# Mutations in a nanobody designed against sulfur reduction protein DsrE

This site on sulfur reduction protein DsrE posed a problem of mixed chemistry. Its helices and a connecting loop placed acidic and basic side chains among small polar and hydrophobic ones, so a binder had to cover the surface while accommodating both kinds of charge. All structures and binding effects described here were computed with a model, not measured.

Target sequence: MPTNGSLQPVILHASDDGSDVERGLRLGKSIESNQQCSDSVFLVINHTAITAAPSIHREDIPAGVGVYACATALSTHKIAQESLDPAIHVVPSGIVFIAEQQRNQAFYIRL

Starting nanobody sequence: DVQLVESGGGLVQPGGSLRLSCAASESLSRFLRMAWYRQGPGEQRELVAVIYLYDDPEYADSVKGRFTISRDNAKNMVYLLMSNLRPEDTAVYYCNRSPRAPWGQGTQVTVSS

The two are predicted to dock like this:
Amino acid sequence: MPTNGSLQPVILHASDDGSDVERGLRLGKSIESNQQCSDSVFLVINHTAITAAPSIHREDIPAGVGVYACATALSTHKIAQESLDPAIHVVPSGIVFIAEQQRNQAFYIRL
Amino acid sequence: DVQLVESGGGLVQPGGSLRLSCAASESLSRFLRMAWYRQGPGEQRELVAVIYLYDDPEYADSVKGRFTISRDNAKNMVYLLMSNLRPEDTAVYYCNRSPRAPWGQGTQVTVSS
Repeated sequence: MPTNGSLQPVILHASDDGSDVERGLRLGKSIESNQQCSDSVFLVINHTAITAAPSIHREDIPAGVGVYACATALSTHKIAQESLDPAIHVVPSGIVFIAEQQRNQAFYIRL
Repeated sequence: DVQLVESGGGLVQPGGSLRLSCAASESLSRFLRMAWYRQGPGEQRELVAVIYLYDDPEYADSVKGRFTISRDNAKNMVYLLMSNLRPEDTAVYYCNRSPRAPWGQGTQVTVSS
């Protein structure tokens, strides 16, 4: 019965491999297009899925989808942050970023 | 920006086969997806097939079961194998990574008896 308030973001968490990232971009477009769900999506990438980050370009990111790469995961996999397309947001920790958004009532979906 | 050159088009009879090639100027592993599009006379450009770096390919309903997209990373090539061609498949075919990226010249496929 309680509502979540309006226009809360949806978090899509890509953690296991690059296919999670590819699915996240496709699903993010679908969620953003559904005006009854949300008009904003945060695709958060960490762990092994981070290996797909260098292959993401601005043209791959749908409108209303923000891509967030975990700096710890990038460092662990020896991926230079400056090698990423500038449209990708780098956050110090993907898990902390997710937790912060959930405190602000974002919905969470593990891919 | 990556340069993409389409080739392999031509005139074929209905029921025939043709393989289109897309040569990329850089490693395909730098791109999450590559796709084939087509544009028939007076029509809007439409997506035909998508190949991903990690996930299974996707196809437009009109070509499922007849067309196969593939890639050869060693040669930096993306292919579109078209089988059981129909007159409705007549179009200029384009290879691109995104509809927002620059388009090449394409390659003409004409299916006619």

Numbering is sequential along each chain and follows no antibody scheme. In the starting model, the nanobody's CDR1 loop lay along target Ser55 to His57, CDR2 met the helix bearing target Glu22 and Arg26, and CDR3 reached target Glu59. Each mutant was made from the best design so far, called the template, and compared with it.

1. D55G, in CDR2, was predicted to bind more tightly and became the template. Binder Asp55 had rested against target Ser19 and formed a salt bridge with target Arg26, but its carboxylate also sat near that of target Glu22. Glycine kept only the backbone hydrogen bond to Glu22. Relief of the charge repulsion probably outweighed the lost salt bridge.

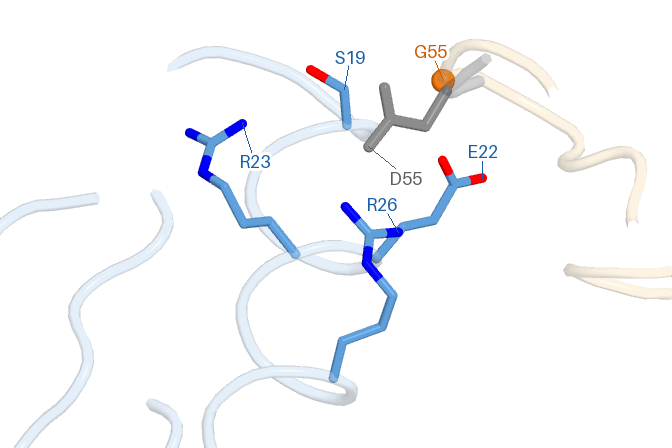
D55G is shown with the old side chain in gray, the new residue in orange, and target Ser19, Glu22, Arg23 and Arg26 in blue. The close-ups each come from a single predicted structure, whose polar contacts are dashed; a bond that most other predictions lack is treated as absent in the text.

2. L53T, in CDR2, was strongly disfavored by the calculation. Binder Leu53 had hydrogen-bonded to target Glu22 through its backbone, and the mutant could not be placed reliably. That contact did not explain the loss, although a β-branched side chain may have distorted the loop.

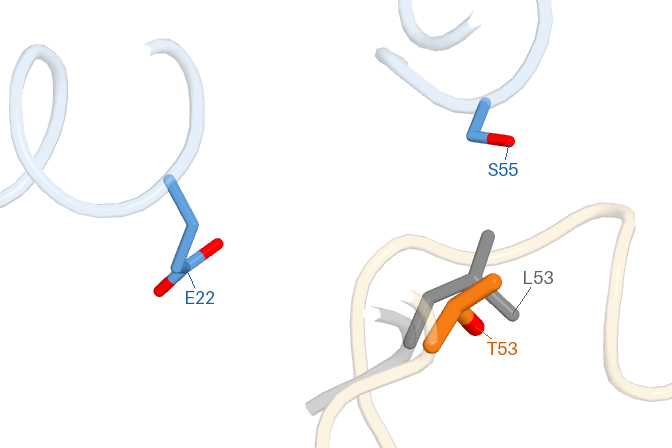
L53T is shown with target Glu22 and Ser55.

3. With R30I+S98G, predicted affinity fell sharply. The backbone of binder Arg30 in CDR1 had bonded to target His57, while Ser98 in CDR3 had only grazed target Glu59. No dependable bound structure emerged, and the effects of the two mutations could not be separated.

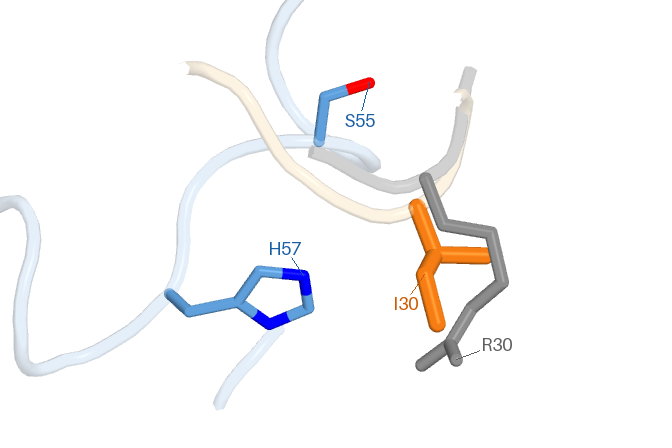
R30I is shown with target Ser55 and His57.

4. R100L+A101S, in CDR3, strengthened the modelled interaction, and both mutations were carried forward. Binder Arg100 had lain against target Glu59 and hydrogen-bonded to its backbone, whereas Ala101 had made no lasting contact. Leu100 and Ser101 each merely brushed Glu59. The contacts did not account for the gain, which could be credited only to the pair.

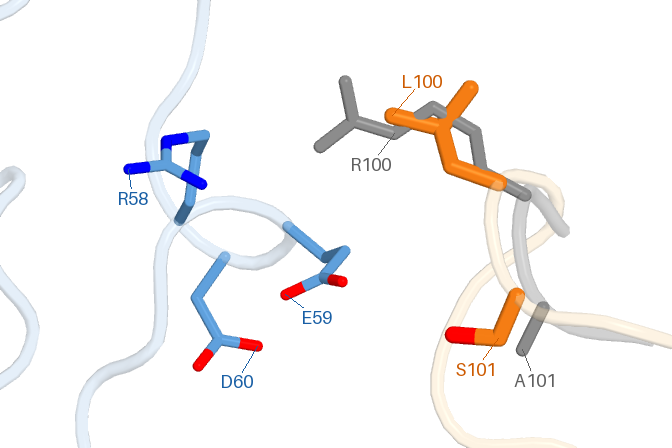
R100L+A101S is shown with target Arg58, Glu59 and Asp60.

5. R97T, in CDR3, was expected to reduce affinity and was not kept. Binder Arg97, salt-bridged to target Glu59 in the starting design, only skimmed target His57 and Glu59 in this template. Threonine made no steady contact. Removing a positive charge near the glutamate may have cost some longer-range attraction.

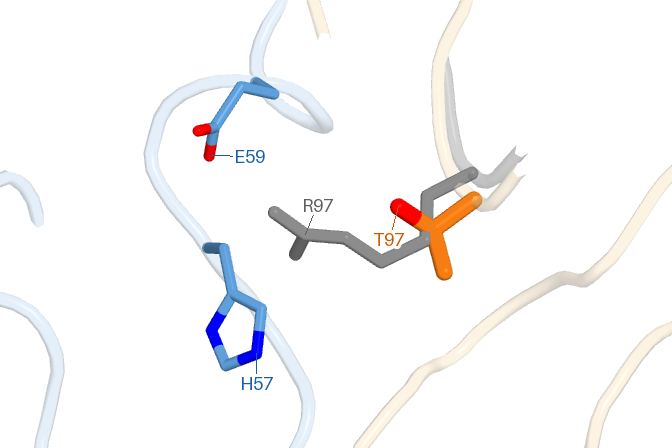
R97T is shown with target His57 and Glu59.

6. Y52H+Y54V, in CDR2, was predicted to bind far more weakly. Binder Tyr52 had packed against target Glu22 and Arg26, and Tyr54 had covered target Gly18, Ser19, Glu22 and Ala52 while its backbone bonded to Glu22. The mutant had no well-defined binding mode. Smaller side chains plausibly covered this surface poorly, though either mutation could have been responsible.

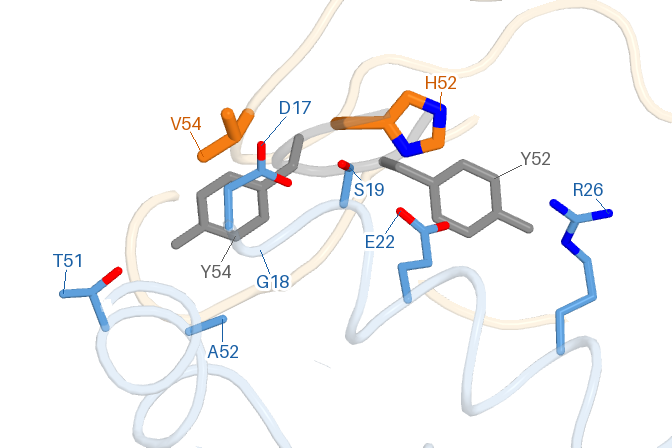
Y52H+Y54V is shown with target residues including Gly18, Ser19, Glu22, Arg26 and Ala52.

7. R30N+S98Y made the modelled interaction much weaker. In this template, binder Arg30 lightly touched target Pro54, Ser55 and His57, and binder Ser98 just reached target Glu59. The mutant's position on the target was uncertain, and such marginal contacts offered little explanation for so large a loss.

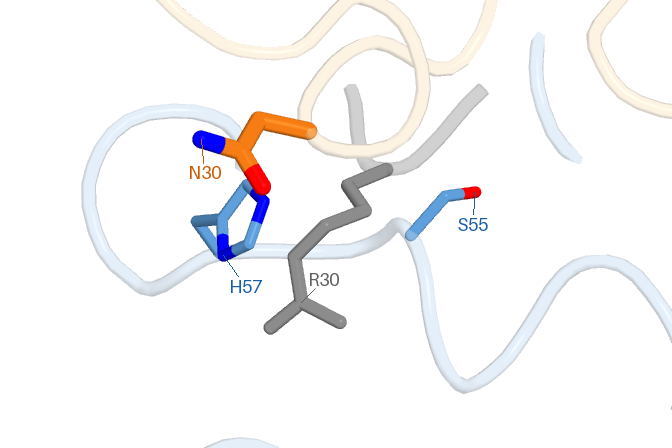
R30N is shown with target Ser55 and His57.

8. For S29D+L53K, predicted affinity rose, and this mutant became the template. In CDR1, binder Ser29 had made a backbone hydrogen bond to target Ser55, which Asp29 scarcely contacted. In CDR2, Lys53 retained the backbone bond to target Glu22 and added a hydrogen bond to target Ser55. A flexible, positively charged donor may have suited this spot near a glutamate and a serine, but neither mutation was tested alone.

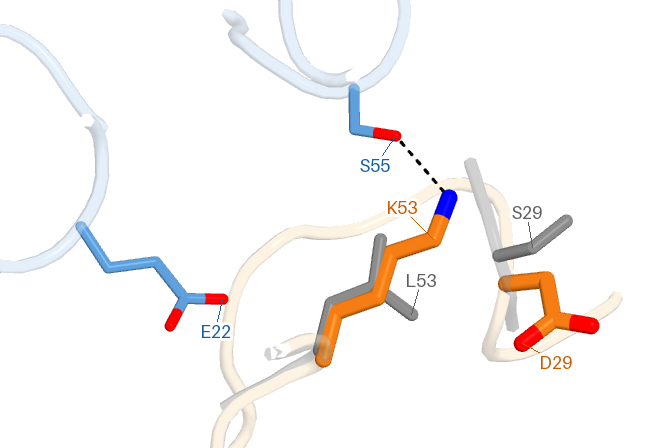
S29D+L53K is shown with target Glu22 and Ser55.

9. L32K, in CDR1, was expected to reduce affinity greatly. Binder Leu32 had nestled against target Ser55 and Ile56, and the lysine mutant yielded no credible complex. The likely cost was putting a charge where a hydrophobic side chain had packed, since lysine's amino group gives up its surrounding water reluctantly.

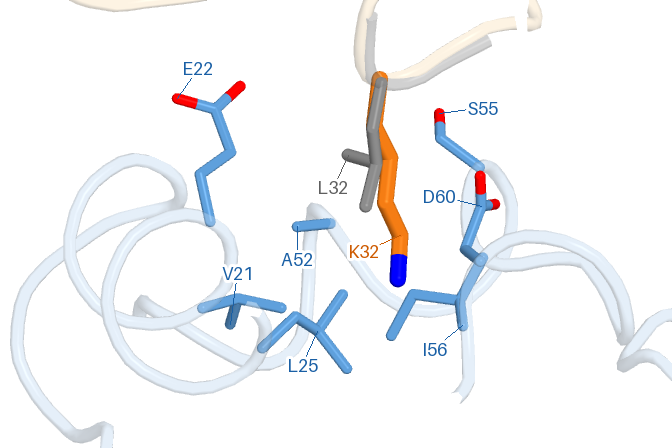
L32K is overlaid on the template's pose, with target residues including Val21, Leu25, Ser55 and Ile56.

10. Y52D+S101G was heavily disfavored by the calculation. Binder Tyr52 had leaned on target Glu22 and hydrogen-bonded to target Arg26, while binder Ser101 hardly met target Glu59. The mutant could not be positioned with confidence. Replacing an aromatic ring with a carboxylate beside Glu22 seemed the likelier cause, although S101G may have contributed.

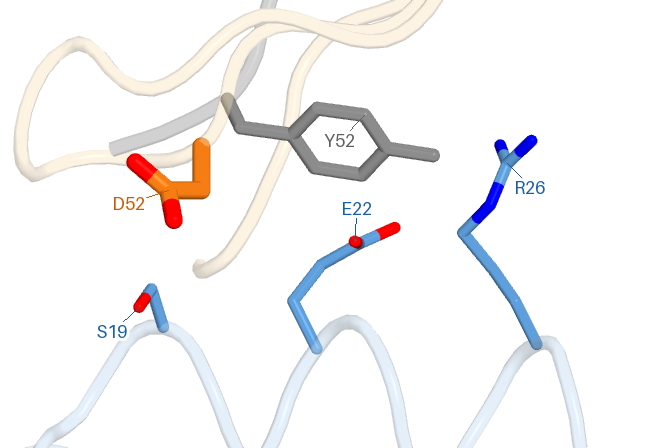
Y52D is shown with target Ser19, Glu22 and Arg26.

11. With R97H+S98H, in CDR3, the modelled interaction became far weaker. In the current template, binder Arg97 formed a salt bridge with target Glu59, and binder Ser98 sat against that residue and bonded to its backbone. No reliable pose was found for the mutant. Histidine is shorter than arginine, bulkier than serine and mostly uncharged at neutral pH, so it may have filled neither role.

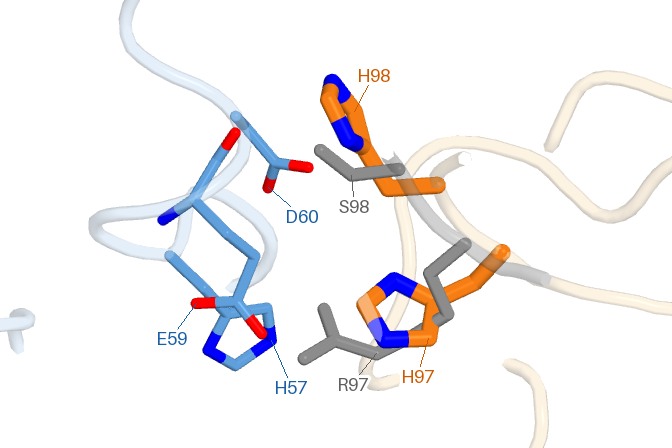
R97H+S98H is shown with target His57, Glu59 and Asp60.

12. F31Y, in CDR1, left predicted affinity essentially unchanged, and the template kept Phe31. Either ring packed against target His57, and in the mutant binder Asp29 gained a backbone hydrogen bond to target Ser55. The added hydroxyl appeared to be tolerated without offering a net benefit.

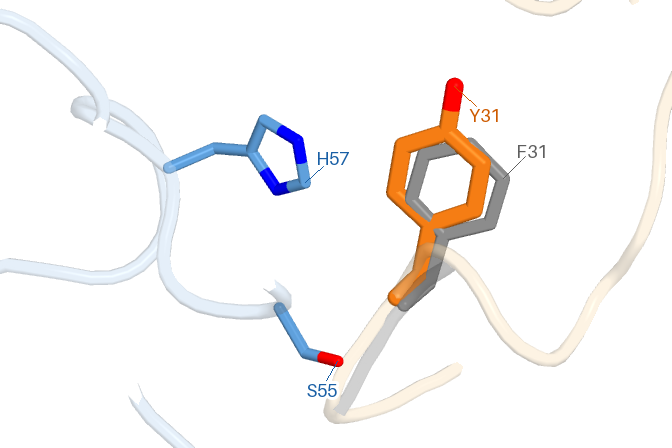
F31Y is shown with target Ser55 and His57.

13. G55L+L100T was predicted to bind about as tightly as the template and was not adopted. Binder Leu55 packed against target Ser19 and Glu22 in place of glycine's backbone bond, while binder Thr100 only grazed target Glu59, where Leu100 had packed. Binder Lys53 and Tyr54 also lost their backbone bonds to Glu22, and Tyr54 no longer rested on it. In exchange, binder Arg33 formed a salt bridge with Glu22, Leu32 reached target Asp60, and the Asp29 backbone bonded to target Ser55. The gains and losses apparently balanced.

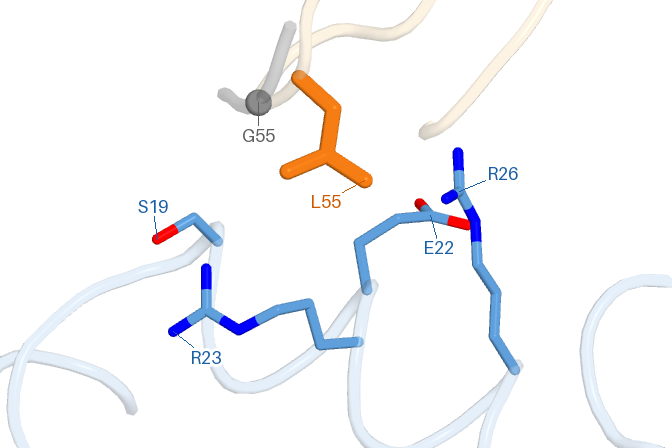
G55L is shown with target Ser19, Glu22, Arg23 and Arg26.

14. R97Y+S98H brought a steep fall in predicted affinity. It replaced both binder Arg97, the salt-bridge partner of target Glu59, and Ser98, which had packed against Glu59 and bonded to its backbone. The resulting complex was poorly defined. As in mutant 11, lost charge at position 97, added bulk at 98, or both could have been responsible.

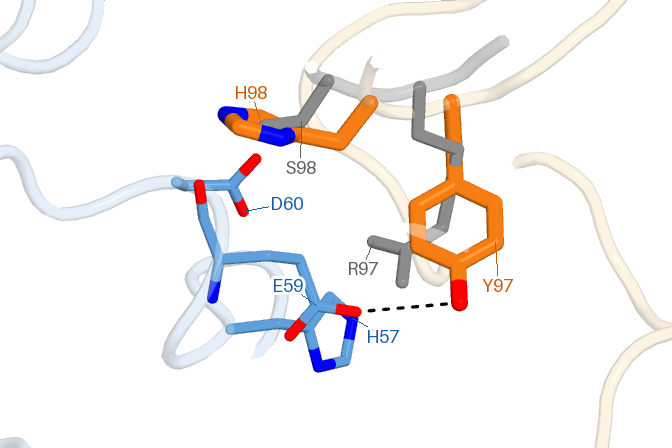
R97Y+S98H is shown with target His57, Glu59 and Asp60.

15. Y52I+Y54I was predicted to bind much more weakly. The two binder tyrosines had spanned target Gly18, Ser19, Glu22, Arg26 and Ala52, and their replacement left no trustworthy pose. Together with mutant 6, this suggested that hydrophobicity alone was insufficient and that at least one position depended on tyrosine's broad ring or hydroxyl, or tolerated β-branching poorly.

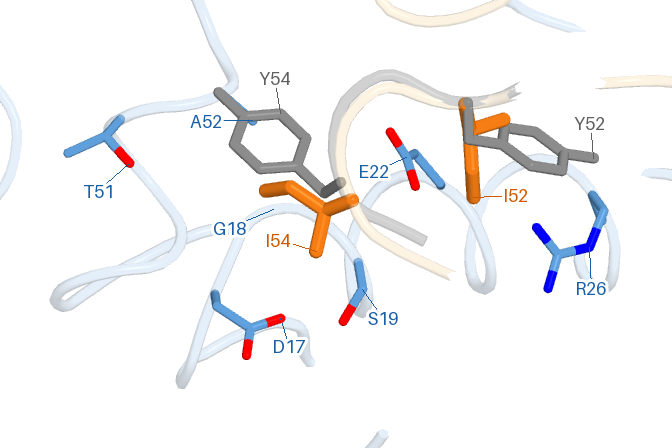
Y52I+Y54I is overlaid on the template's pose, with target residues including Gly18, Ser19, Glu22, Arg26 and Ala52.

16. K53R+E58P, in CDR2, greatly weakened the modelled interaction. Binder Lys53 had bonded to target Glu22 and Ser55, and binder Glu58 had lain against target Arg26 in a salt bridge. The mutant's binding mode was unresolved. Proline removed the acid and constrained the backbone, making it a plausible cause, but the larger arginine could not be ruled out.

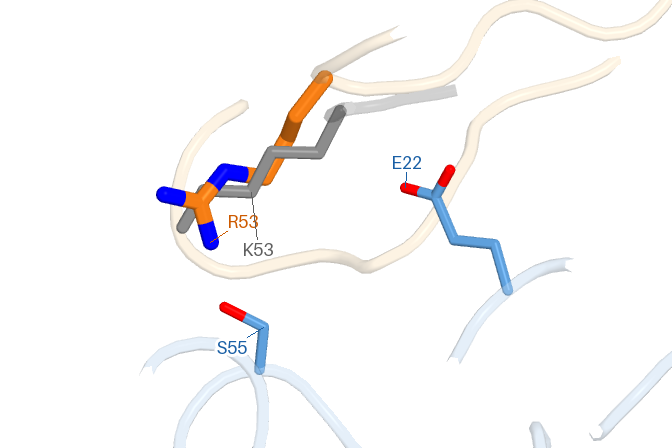
K53R is overlaid on the template's pose, with target Glu22 and Ser55.

17. R30Y, in CDR1, was strongly disfavored by the calculation. Binder Tyr30 kept the backbone bond to target His57 and added packing against it. Binder Asp29 also gained a backbone bond to target Ser55, and Leu32 met target Glu22. However, binder Phe31 lost its packing on His57, as did Leu32 on target Ile56. The new ring may have displaced contacts worth more than those it brought.

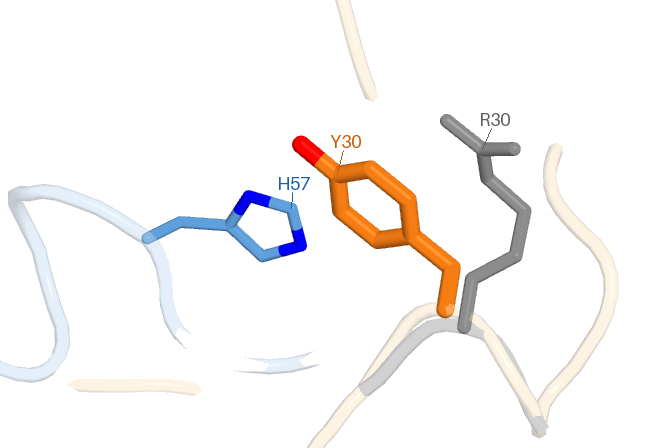
R30Y is shown with target His57.

The best design was mutant 8, which carried S29D+L53K+D55G+R100L+A101S. It was predicted to bind far more tightly than the starting nanobody, although confidence in its modelled interface was only moderate.

Final nanobody sequence: DVQLVESGGGLVQPGGSLRLSCAASESLDRFLRMAWYRQGPGEQRELVAVIYKYGDPEYADSVKGRFTISRDNAKNMVYLLMSNLRPEDTAVYYCNRSPLSPWGQGTQVTVSS

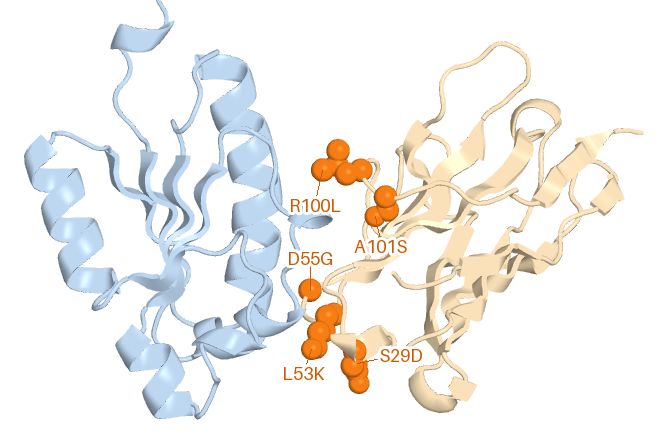
The final complex is shown with the target in pale blue, the binder in pale orange, and side chains that differ from the start as orange spheres.

The predictions favored a CDR2 that offered backbone hydrogen bonds to target Glu22, with tyrosines at binder positions 52 and 54 covering the surrounding surface. They preferred glycine to aspartate at binder position 55, and leucine was tolerated there alongside L100T. Binder Lys53, favored together with Asp29, reached target Ser55, while binder Glu58 supplied an acid for target Arg26. In CDR1, the calculations favored hydrophobic Leu32 against target Ile56, either phenylalanine or tyrosine at position 31 against target His57, and retention of Arg30. In CDR3, they favored positive Arg97 and small, polar Ser98 beside target Glu59, along with the Leu100 and Ser101 pair. The evidence for binder positions 52, 54, 58 and 98 also came only from double mutants.

The calculations argued against an acid near target Glu22, lysine at binder position 32, threonine at 53, smaller replacements for the tyrosine pair, and loss of either Arg30 or Arg97. Added contacts did not reliably raise predicted affinity, particularly when they displaced the existing CDR1 packing.